# Redesigning an antibody Fv against a bacterial cupin

The target is a cupin from Pseudomonadota, shown here as a sequence that may be only one domain of the protein. Cupins are named for their barrel-shaped fold, built from β-strands.

Target sequence: MLLPHITTDEHGHSLLGEVDLNMEPLGGFGGRDATYFRRIQAATQDVEYWRIGHALPGHFVDFAPTGASTFFAVFSGQMHMTVSNGESVQLARGDMMLAQDIAGQGHMTRFIGQEPCTYLMITMPGGFK

The binder is an antibody Fv, a VH paired with a VL. Residues are numbered sequentially along each chain.

Starting design: VH: EVQLVESGGGLVQPGGSLRLSCAASGFTIDDYFMSWVRQAPGKGLEWVATISDDGGSTYYLDSVKGRFTISRDSSKNTLYLQMNSLRAEDTAVYYCAPSMYGAFSYWGQGTLVTVSS VL: DIQMTQSPSSLSASVGDRVTITCKASQNVGILLAWYQQKPGKAPKTLIYLISNLETGVPSRFSGSGSGTDFTLTISSLQPEDFATYFCLQQFGGRATFGQGTKVEIK

A model of the two together, with the target as the first chain:
Amino acid sequence: MLLPHITTDEHGHSLLGEVDLNMEPLGGFGGRDATYFRRIQAATQDVEYWRIGHALPGHFVDFAPTGASTFFAVFSGQMHMTVSNGESVQLARGDMMLAQDIAGQGHMTRFIGQEPCTYLMITMPGGFK
Amino acid sequence: EVQLVESGGGLVQPGGSLRLSCAASGFTIDDYFMSWVRQAPGKGLEWVATISDDGGSTYYLDSVKGRFTISRDSSKNTLYLQMNSLRAEDTAVYYCAPSMYGAFSYWGQGTLVTVSS
Amino acid sequence: DIQMTQSPSSLSASVGDRVTITCKASQNVGILLAWYQQKPGKAPKTLIYLISNLETGVPSRFSGSGSGTDFTLTISSLQPEDFATYFCLQQFGGRATFGQGTKVEIK
Repeated sequence: MLLPHITTDEHGHSLLGEVDLNMEPLGGFGGRDATYFRRIQAATQDVEYWRIGHALPGHFVDFAPTGASTFFAVFSGQMHMTVSNGESVQLARGDMMLAQDIAGQGHMTRFIGQEPCTYLMITMPGGFK
Repeated sequence: EVQLVESGGGLVQPGGSLRLSCAASGFTIDDYFMSWVRQAPGKGLEWVATISDDGGSTYYLDSVKGRFTISRDSSKNTLYLQMNSLRAEDTAVYYCAPSMYGAFSYWGQGTLVTVSS
Repeated sequence: DIQMTQSPSSLSASVGDRVTITCKASQNVGILLAWYQQKPGKAPKTLIYLISNLETGVPSRFSGSGSGTDFTLTISSLQPEDFATYFCLQQFGGRATFGQGTKVEIK
């Protein structure tokens, strides 16, 4: 599963790319029969905290690094993220992304469209596994 | 309507202290990176300090680091610059401004600080 | 720290002239480049942000261009109210640097 990914290069510029969550099969319930349950999941992450955000249209967070690896999931509305070279990604309902621009110029986030943006923000101080 | 009113400037001797204030209205200072920018008489613009929107990070011009402290009071919607150990080269008009889209979007009228024996 | 060098330091021009001011950064600054106008005794006014976006109320005769380290402010047909000093600004990692300024004077 590929998600949008923001990183920082050796010159302090934020870059837009993709990260693979490397979804792996789990064993079946009870451990003996993999056909009993079929699911895949990403590696377990260490979380410092999470928040629900609610931003009105027109609000923005100017260029800044995240401070720590941060996972975003959008429940409603639209979030638009711009990196150092002007490339951008737009996130809507059901979209997720990973921000790891923990130093340098960082990225700018705009909340666009006609409705408020409700989102989950998860901070992972040890990085993303 | 956005307004920024700087105050607290004046004449001070070298080694003295001043605290500048910037009262904001028409927007909430906690939503933006807030900065102090100064201009010596007849000279160009010089960025001095920035405080992040969440207040967790501060940044300083190297020549003022350790002498100046940027801070804010959210209940008064007011930005501050505590200036200690003032030097003649700190003489300037001091402006406050929010950062929007990587630019200082609105400016006050400034407050004059004169450091002189 | 990133240094910003403007050229020229001053220029003389007539009403109707096309004016070009350049700003060079000591390293790549991405899109975080803005332009300001300042008249004597006044606070600076934002003209352009993110290289090329005109601030609200700025006349279309102003334009910005460039990328990376080399940036240009252009006034397509100079007007009497455009005689002022112009500054570029970059921001990087919470720090900021202005160019030294370009004074535009009546010829």

The site combines strands and loops. VH covers a stretch from His59 to Ala64, plus Met108 and Arg110. Its Tyr101 packs against Phe60, Met108 and Arg110, while its Ser99 hydrogen-bonds to Asp62. VL takes the other side: Phe92 lies against Gly12, His13 and Gln105, and Ile31 sits among Phe63, Asn85 and Gly86. The surface is therefore mixed, with greasy and aromatic patches beside an acidic residue and exposed backbone.

These effects are computed, not measured: they come from predicted structures, judged at the binding interface. Each mutant below is built on the current lead, which at first is the starting design.

## 1. VL glutamine 91 to tyrosine

The mutation is glutamine 91 to tyrosine, in CDR-L3 of VL. Its predicted effect is unfavorable for binding, and the starting design stays the lead. In the lead, the backbone of Gln91 hydrogen-bonds to the target's Gln105. In the mutant, no contact of Tyr91 can be read reliably. The lost bond never depended on the glutamine side chain, so the likelier problem is tyrosine's extra bulk.

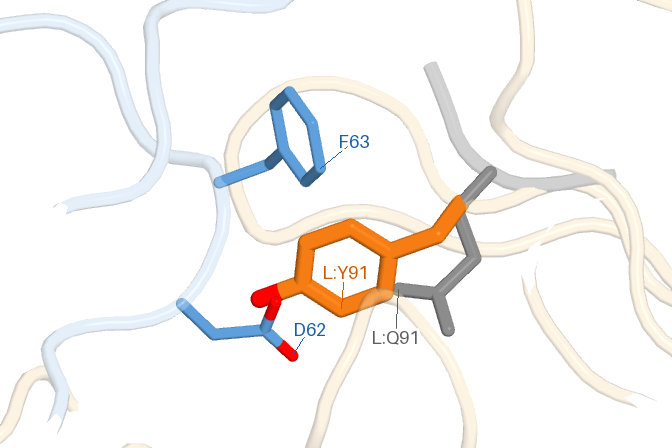
VL glutamine 91 to tyrosine near target residues Asp62 and Phe63, with the old side chain in gray, the new one in orange and the target in blue. These views use one predicted model apiece and draw its polar contacts as dashes; the discussion ignores those that don't recur across predictions.

## 2. VL isoleucine 31 to leucine

This mutant changes isoleucine 31 to leucine in CDR-L1 of VL. Per the model, binding moves sharply downward relative to the current lead, which is kept. Ile31 packs against Phe63, Asn85 and Gly86 of the target, and its backbone pairs with that of Ser84. Leu31 has no dependable placement. The two side chains match in size and greasiness and differ only in branching, so shape probably matters here.

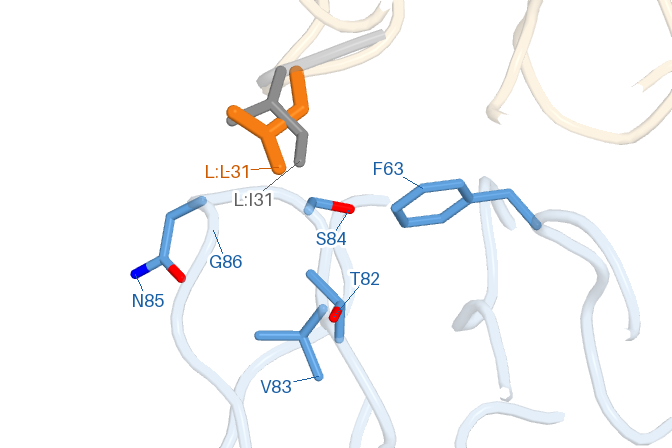
VL isoleucine 31 to leucine, with target residues Phe63, Thr82, Val83, Ser84, Asn85 and Gly86.

## 3. VL leucine 32 to isoleucine, with VL phenylalanine 92 to lysine

Two VL mutations arrive together: leucine 32 to isoleucine in CDR-L1 and phenylalanine 92 to lysine in CDR-L3. In this double mutant, the predicted interaction with the target is greatly weakened, and the lead is unchanged. Before, Leu32 packs on the target's Phe63, and Phe92 covers Gly12, His13 and Gln105. Afterward, neither new residue has contacts that can be trusted. Lysine swaps an aromatic ring for a flexible, charged chain, a plausible source of trouble, but the pair can't be separated.

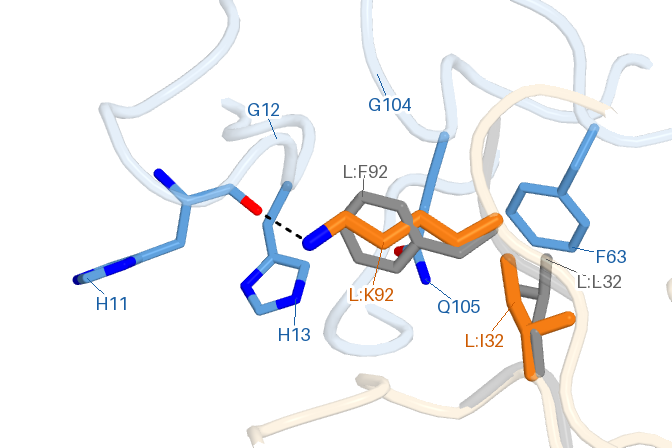
VL phenylalanine 92 to lysine and leucine 32 to isoleucine, with target residues His11, Gly12, His13, Phe63, Gly104 and Gln105.

## 4. VH methionine 100 to isoleucine, with VH tyrosine 101 to arginine

Both mutations fall in CDR-H3 of VH: methionine 100 to isoleucine and tyrosine 101 to arginine. Judged against the current lead, this mutant's hold on the target is predicted to be looser, so the lead stands. Met100 packs on the target's Phe60. Tyr101 reaches Phe60, Met108 and Arg110, and its backbone hydrogen-bonds to Asp62. The model places neither replacement with confidence. Arginine at 101 would bring a positive charge close to the target's own Arg110, which may contribute, though the isoleucine could matter too.

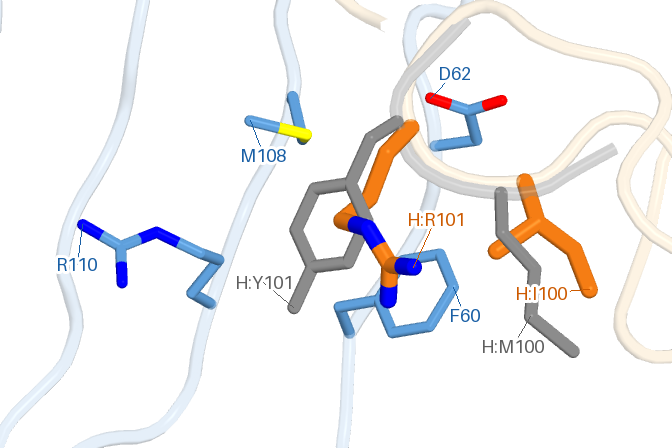
VH tyrosine 101 to arginine and methionine 100 to isoleucine, with target residues Phe60, Asp62, Met108 and Arg110.

## 5. VH tyrosine 101 to phenylalanine, with VL leucine 32 to valine

This mutant pairs tyrosine 101 to phenylalanine in VH with leucine 32 to valine in VL. Per the model, the combination probably enhances recognition of the target, and it becomes the current lead. Phe101 keeps everything Tyr101 had: packing on Phe60, Met108 and Arg110, and the backbone hydrogen bond to Asp62. Val32 still packs on the target's Phe63 and now also touches Gln105. That added contact may help, but the gain belongs to the pair, since neither mutation is tested alone.

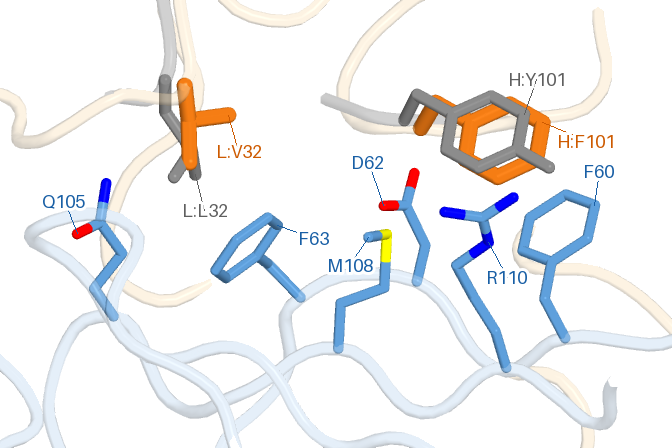
VH tyrosine 101 to phenylalanine and VL leucine 32 to valine, with target residues Phe60, Asp62, Phe63, Gln105, Met108 and Arg110.

## 6. VH tyrosine 32 to phenylalanine, with VL phenylalanine 92 to isoleucine

Here tyrosine 32 becomes phenylalanine in CDR-H1 of VH, and phenylalanine 92 becomes isoleucine in VL. Checked in silico, the mutant looks like a severe binder downgrade, and the current lead remains in place. Tyr32 had been packing on the target's Phe60, and Phe92 on Gly12, His13 and Gln105. None of these contacts can be recovered reliably in the mutant. Isoleucine is greasy but has no aromatic ring, which may be what position 92 misses. The VH change could share the blame.

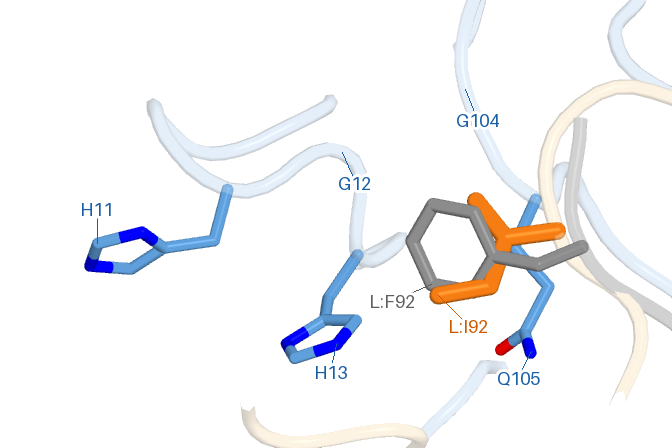
VL phenylalanine 92 to isoleucine, with target residues His11, Gly12, His13, Gly104 and Gln105.

## 7. VH phenylalanine 101 to tyrosine, with VL phenylalanine 92 to tyrosine

One mutation returns VH position 101 from phenylalanine to tyrosine; the other takes VL phenylalanine 92 to tyrosine. The predicted effect is unfavorable for binding, and the lead is retained. Tyr101 keeps Met108, Arg110 and the backbone bond to Asp62, but no longer packs on the target's Phe60. Tyr92 gains side-chain hydrogen bonds to the backbone of His11 and Gly12 and touches Gly104, yet gives up its packing on His13. The new polar bonds apparently don't repay the lost packing, though the two positions can't be weighed separately.

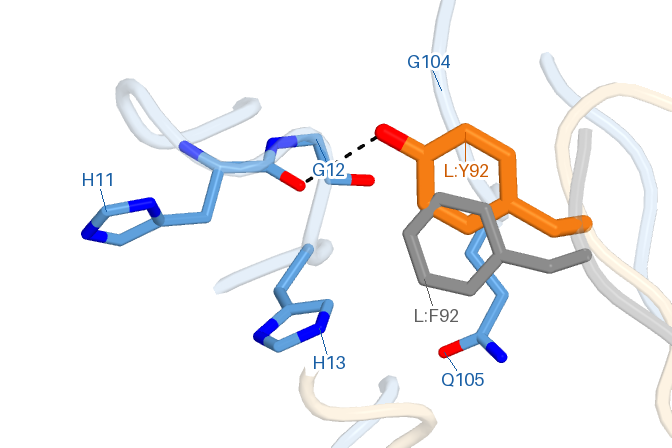
VL phenylalanine 92 to tyrosine, with target residues His11, Gly12, His13, Gly104 and Gln105.

## 8. VH aspartate 31 to asparagine

A single VH mutation, aspartate 31 to asparagine, alters CDR-H1. Per the model, binding moves neither up nor down, and the lead is not replaced. Asp31 packs on the target's His59, and Asn31 does the same. The two side chains are nearly equal in size, so the swap mainly removes a negative charge. That charge seems to count for little in this context.

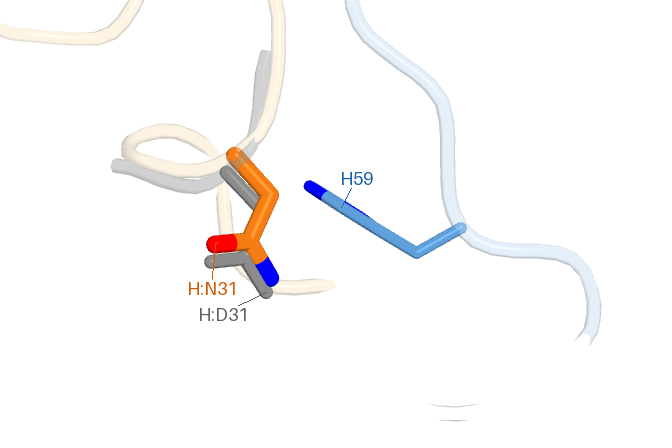
VH aspartate 31 to asparagine beside target residue His59.

## 9. VL asparagine 28 to glutamine

This mutant lengthens a VL side chain in CDR-L1, asparagine 28 to glutamine. The predicted interaction with the target is weakened, so the lead holds its place. Asn28 does two things at the target's His13: its backbone makes a hydrogen bond, and the residue packs against the histidine. Gln28 keeps the bond but loses the packing. Both side chains carry the same amide group, so the extra length is the likely cause.

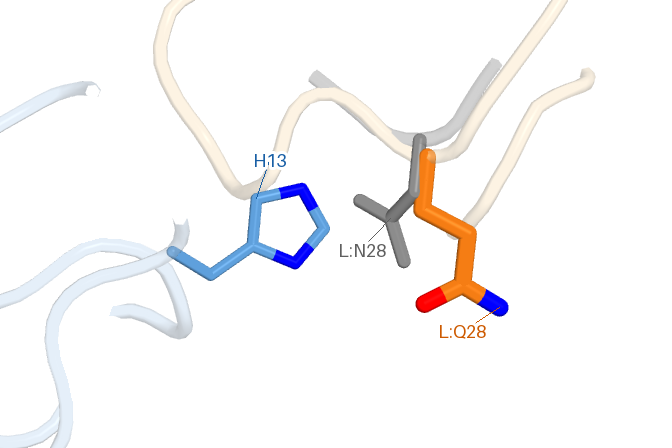
VL asparagine 28 to glutamine beside target residue His13.

## 10. VL valine 32 to glutamine

Position 32 of VL changes again, this time from valine to glutamine. Judged against the current lead, the mutant's predicted hold on the target is neither firmer nor looser, and the lead carries on unchanged. Gln32 still packs on the target's Phe63 but drops the contact with Gln105. Across the interface, VH Asp31 also loses its packing on His59. Two contacts vanish without a predicted cost, and the contact list doesn't say why.

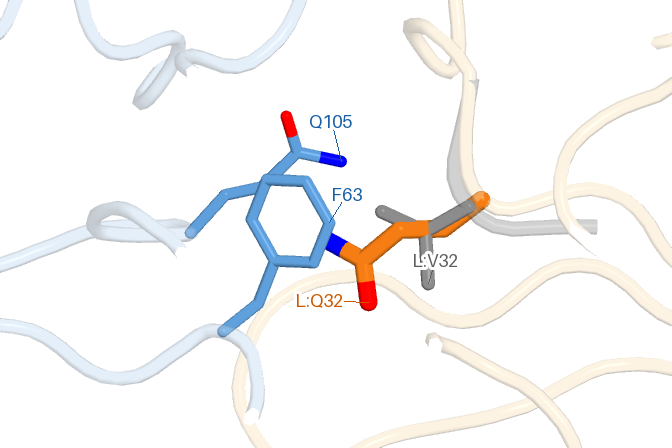
VL valine 32 to glutamine, with target residues Phe63 and Gln105.

## 11. VL asparagine 28 to leucine, with VL glycine 93 to tyrosine

Both mutations are in VL: asparagine 28 to leucine in CDR-L1 and glycine 93 to tyrosine in CDR-L3. Per the model, the pair probably impairs recognition of the target, and the lead stays. Leu28 keeps the backbone hydrogen bond to His13 but not the packing. Tyr93 settles on the target's Pro65 and Gly104, where Gly93 had only grazed Gly104 and Gln105. Nearby, the backbone bond from VL Val29 to Gln105 disappears. Tyrosine's bulk may have disturbed that neighbor, though the leucine can't be ruled out.

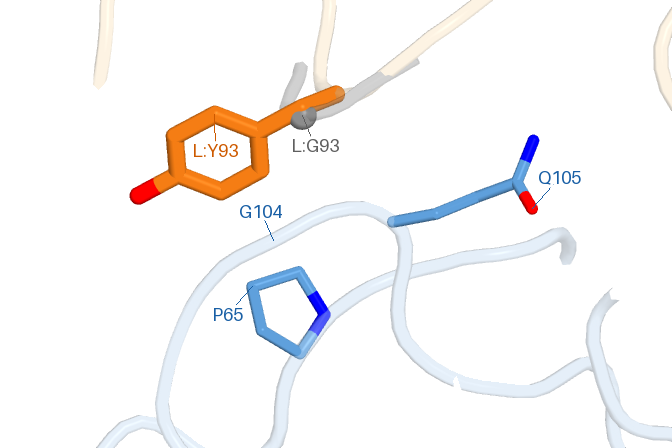
VL glycine 93 to tyrosine, with target residues Pro65, Gly104 and Gln105.

## 12. VH serine 99 to glutamate

In CDR-H3 of VH, serine 99 becomes glutamate. Checked in silico, this looks like a drastic binder downgrade, and the lead is untouched. Ser99 hydrogen-bonds to the target's Asp62 through its small side chain. Glu99 has no reliable placement. Glutamate and aspartate are both normally negative, so repulsion is a reasonable inference.

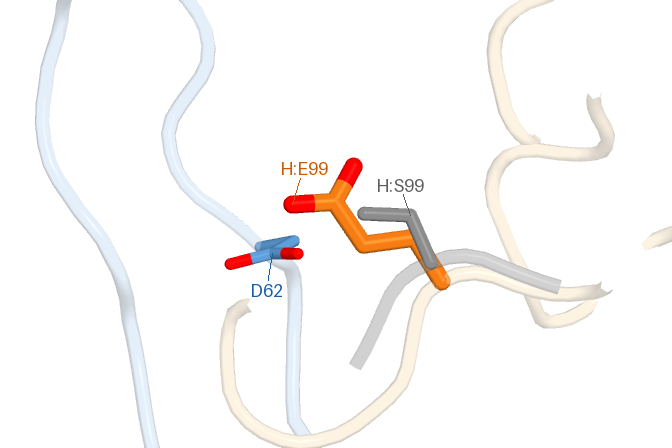
VH serine 99 to glutamate near target residue Asp62, with the mutant laid onto the earlier design's pose.

## 13. VL phenylalanine 92 to aspartate

VL phenylalanine 92 is mutated to aspartate, with nothing else altered. The predicted effect is strongly unfavorable for binding, and the lead survives. The ring that had rested on the target's Gly12, His13 and Gln105 is gone, and the model finds no trustworthy contacts for Asp92. A small, charged side chain probably can't replace the broad packing of an aromatic one.

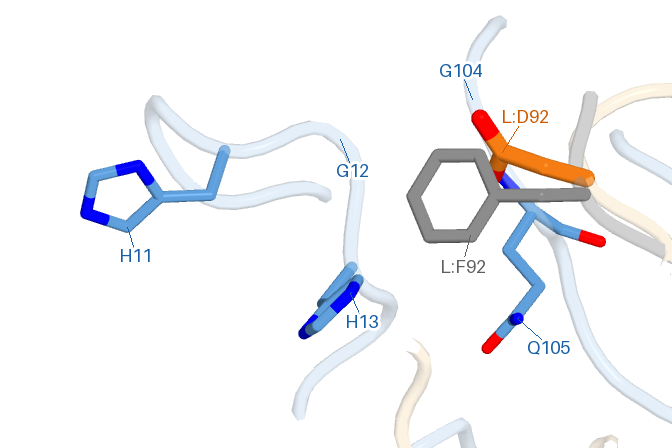
VL phenylalanine 92 to aspartate, with target residues His11, Gly12, His13, Gly104 and Gln105.

## 14. VL phenylalanine 92 to tryptophan

The same VL residue, phenylalanine 92, now becomes tryptophan, again alone. Per the model, binding moves upward, and this mutant takes over as the current lead. Trp92 keeps Gly12, His13 and Gln105 and adds His11 and Gly104. The larger aromatic surface likely explains the wider footprint. Elsewhere, VH Asp31 gains hydrogen bonds to His59 and Phe60, and the VH Tyr32 side chain bonds to the backbone of Gly58, while VL Ile31 lets go of Phe63.

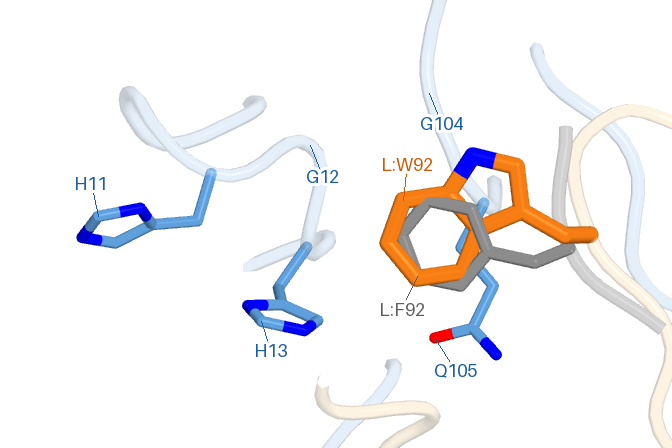
VL phenylalanine 92 to tryptophan, with target residues His11, Gly12, His13, Gly104 and Gln105.

## 15. VH serine 99 to isoleucine

VH serine 99 is changed once more, to isoleucine. The mutant's predicted interaction with the target is greatly weakened, and the tryptophan design stays in front. Ile99 only grazes Asp62. Its side chain cannot hydrogen-bond, which probably accounts for part of the loss. In CDR-H1, Asp31 trades its previous hydrogen bonds to His59 and Phe60 for a backbone one to His59, and Tyr32 loses its bond to Gly58.

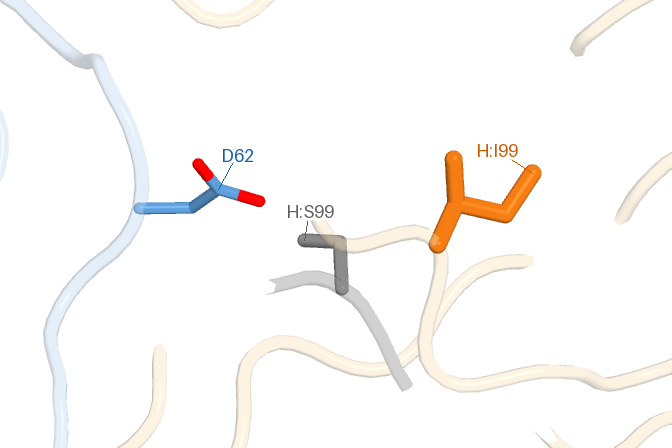
VH serine 99 to isoleucine near target residue Asp62.

## 16. VH aspartate 31 to glutamine

VH aspartate 31 is mutated to glutamine. Judged against the current lead, the mutant's hold on the target is predicted to be firmer, and it becomes the new lead. Gln31 still packs on His59 and keeps its backbone pairing with Phe60. It gives up the side-chain hydrogen bond to His59, and Tyr32 loses its bond to Gly58. With fewer listed contacts and a better prediction, the contacts don't explain this result.

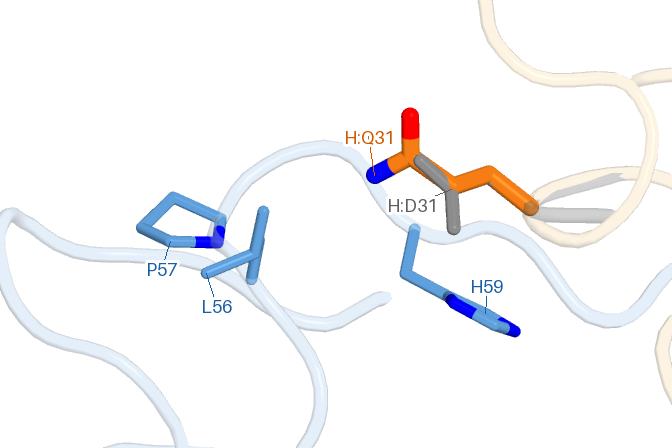
VH aspartate 31 to glutamine, with target residues Leu56, Pro57 and His59.

## The final design

The last mutant is the overall best, predicted to be far better than the starting design. It carries four changes: glutamine 31 and phenylalanine 101 in VH, and valine 32 and tryptophan 92 in VL.

Final design: VH: EVQLVESGGGLVQPGGSLRLSCAASGFTIDQYFMSWVRQAPGKGLEWVATISDDGGSTYYLDSVKGRFTISRDSSKNTLYLQMNSLRAEDTAVYYCAPSMFGAFSYWGQGTLVTVSS VL: DIQMTQSPSSLSASVGDRVTITCKASQNVGIVLAWYQQKPGKAPKTLIYLISNLETGVPSRFSGSGSGTDFTLTISSLQPEDFATYFCLQQWGGRATFGQGTKVEIK

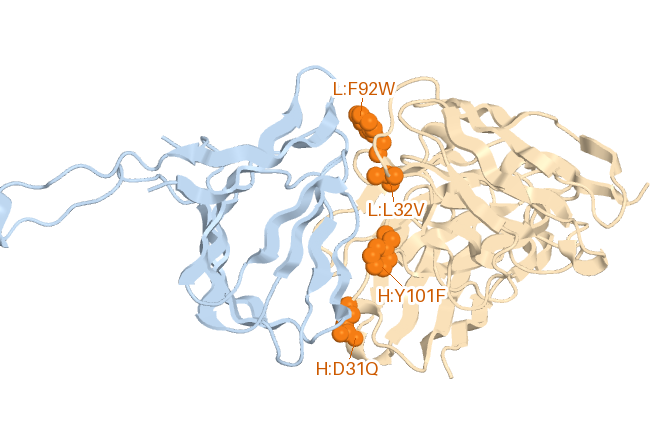
The whole final complex, with the target in pale blue, the binder in pale orange and the side chains that differ from the start as orange spheres.

## What this target wants from a binder

The predictions favor a large, flat aromatic at VL 92, over the target's His11 to His13 and Gly104 to Gln105. Tryptophan improves on phenylalanine there, while aspartate alone is very costly. Lysine, isoleucine and tyrosine also fare worse, but each arrives with a second mutation.

Facing Asp62, VH 99 favors a small side chain that can hydrogen-bond. Serine does this; acidic glutamate and greasy isoleucine both do badly. At VH 101, an aromatic suits Phe60, Met108 and Arg110. Phenylalanine appears in the better pair and arginine in a worse one, so its edge over tyrosine is only suggested.

In VL, keep isoleucine at 31, asparagine at 28 and glutamine at 91: the single swaps tried there are all predicted to hurt. VL 32 is more forgiving, since valine and glutamine come out about even beside Phe63. VH 31, next to His59, accepts asparagine without change and improves with glutamine, though the two were tried in different leads.

What to avoid is negative charge at VH 99 or VL 92, and bulkier side chains at VL 28 and 91.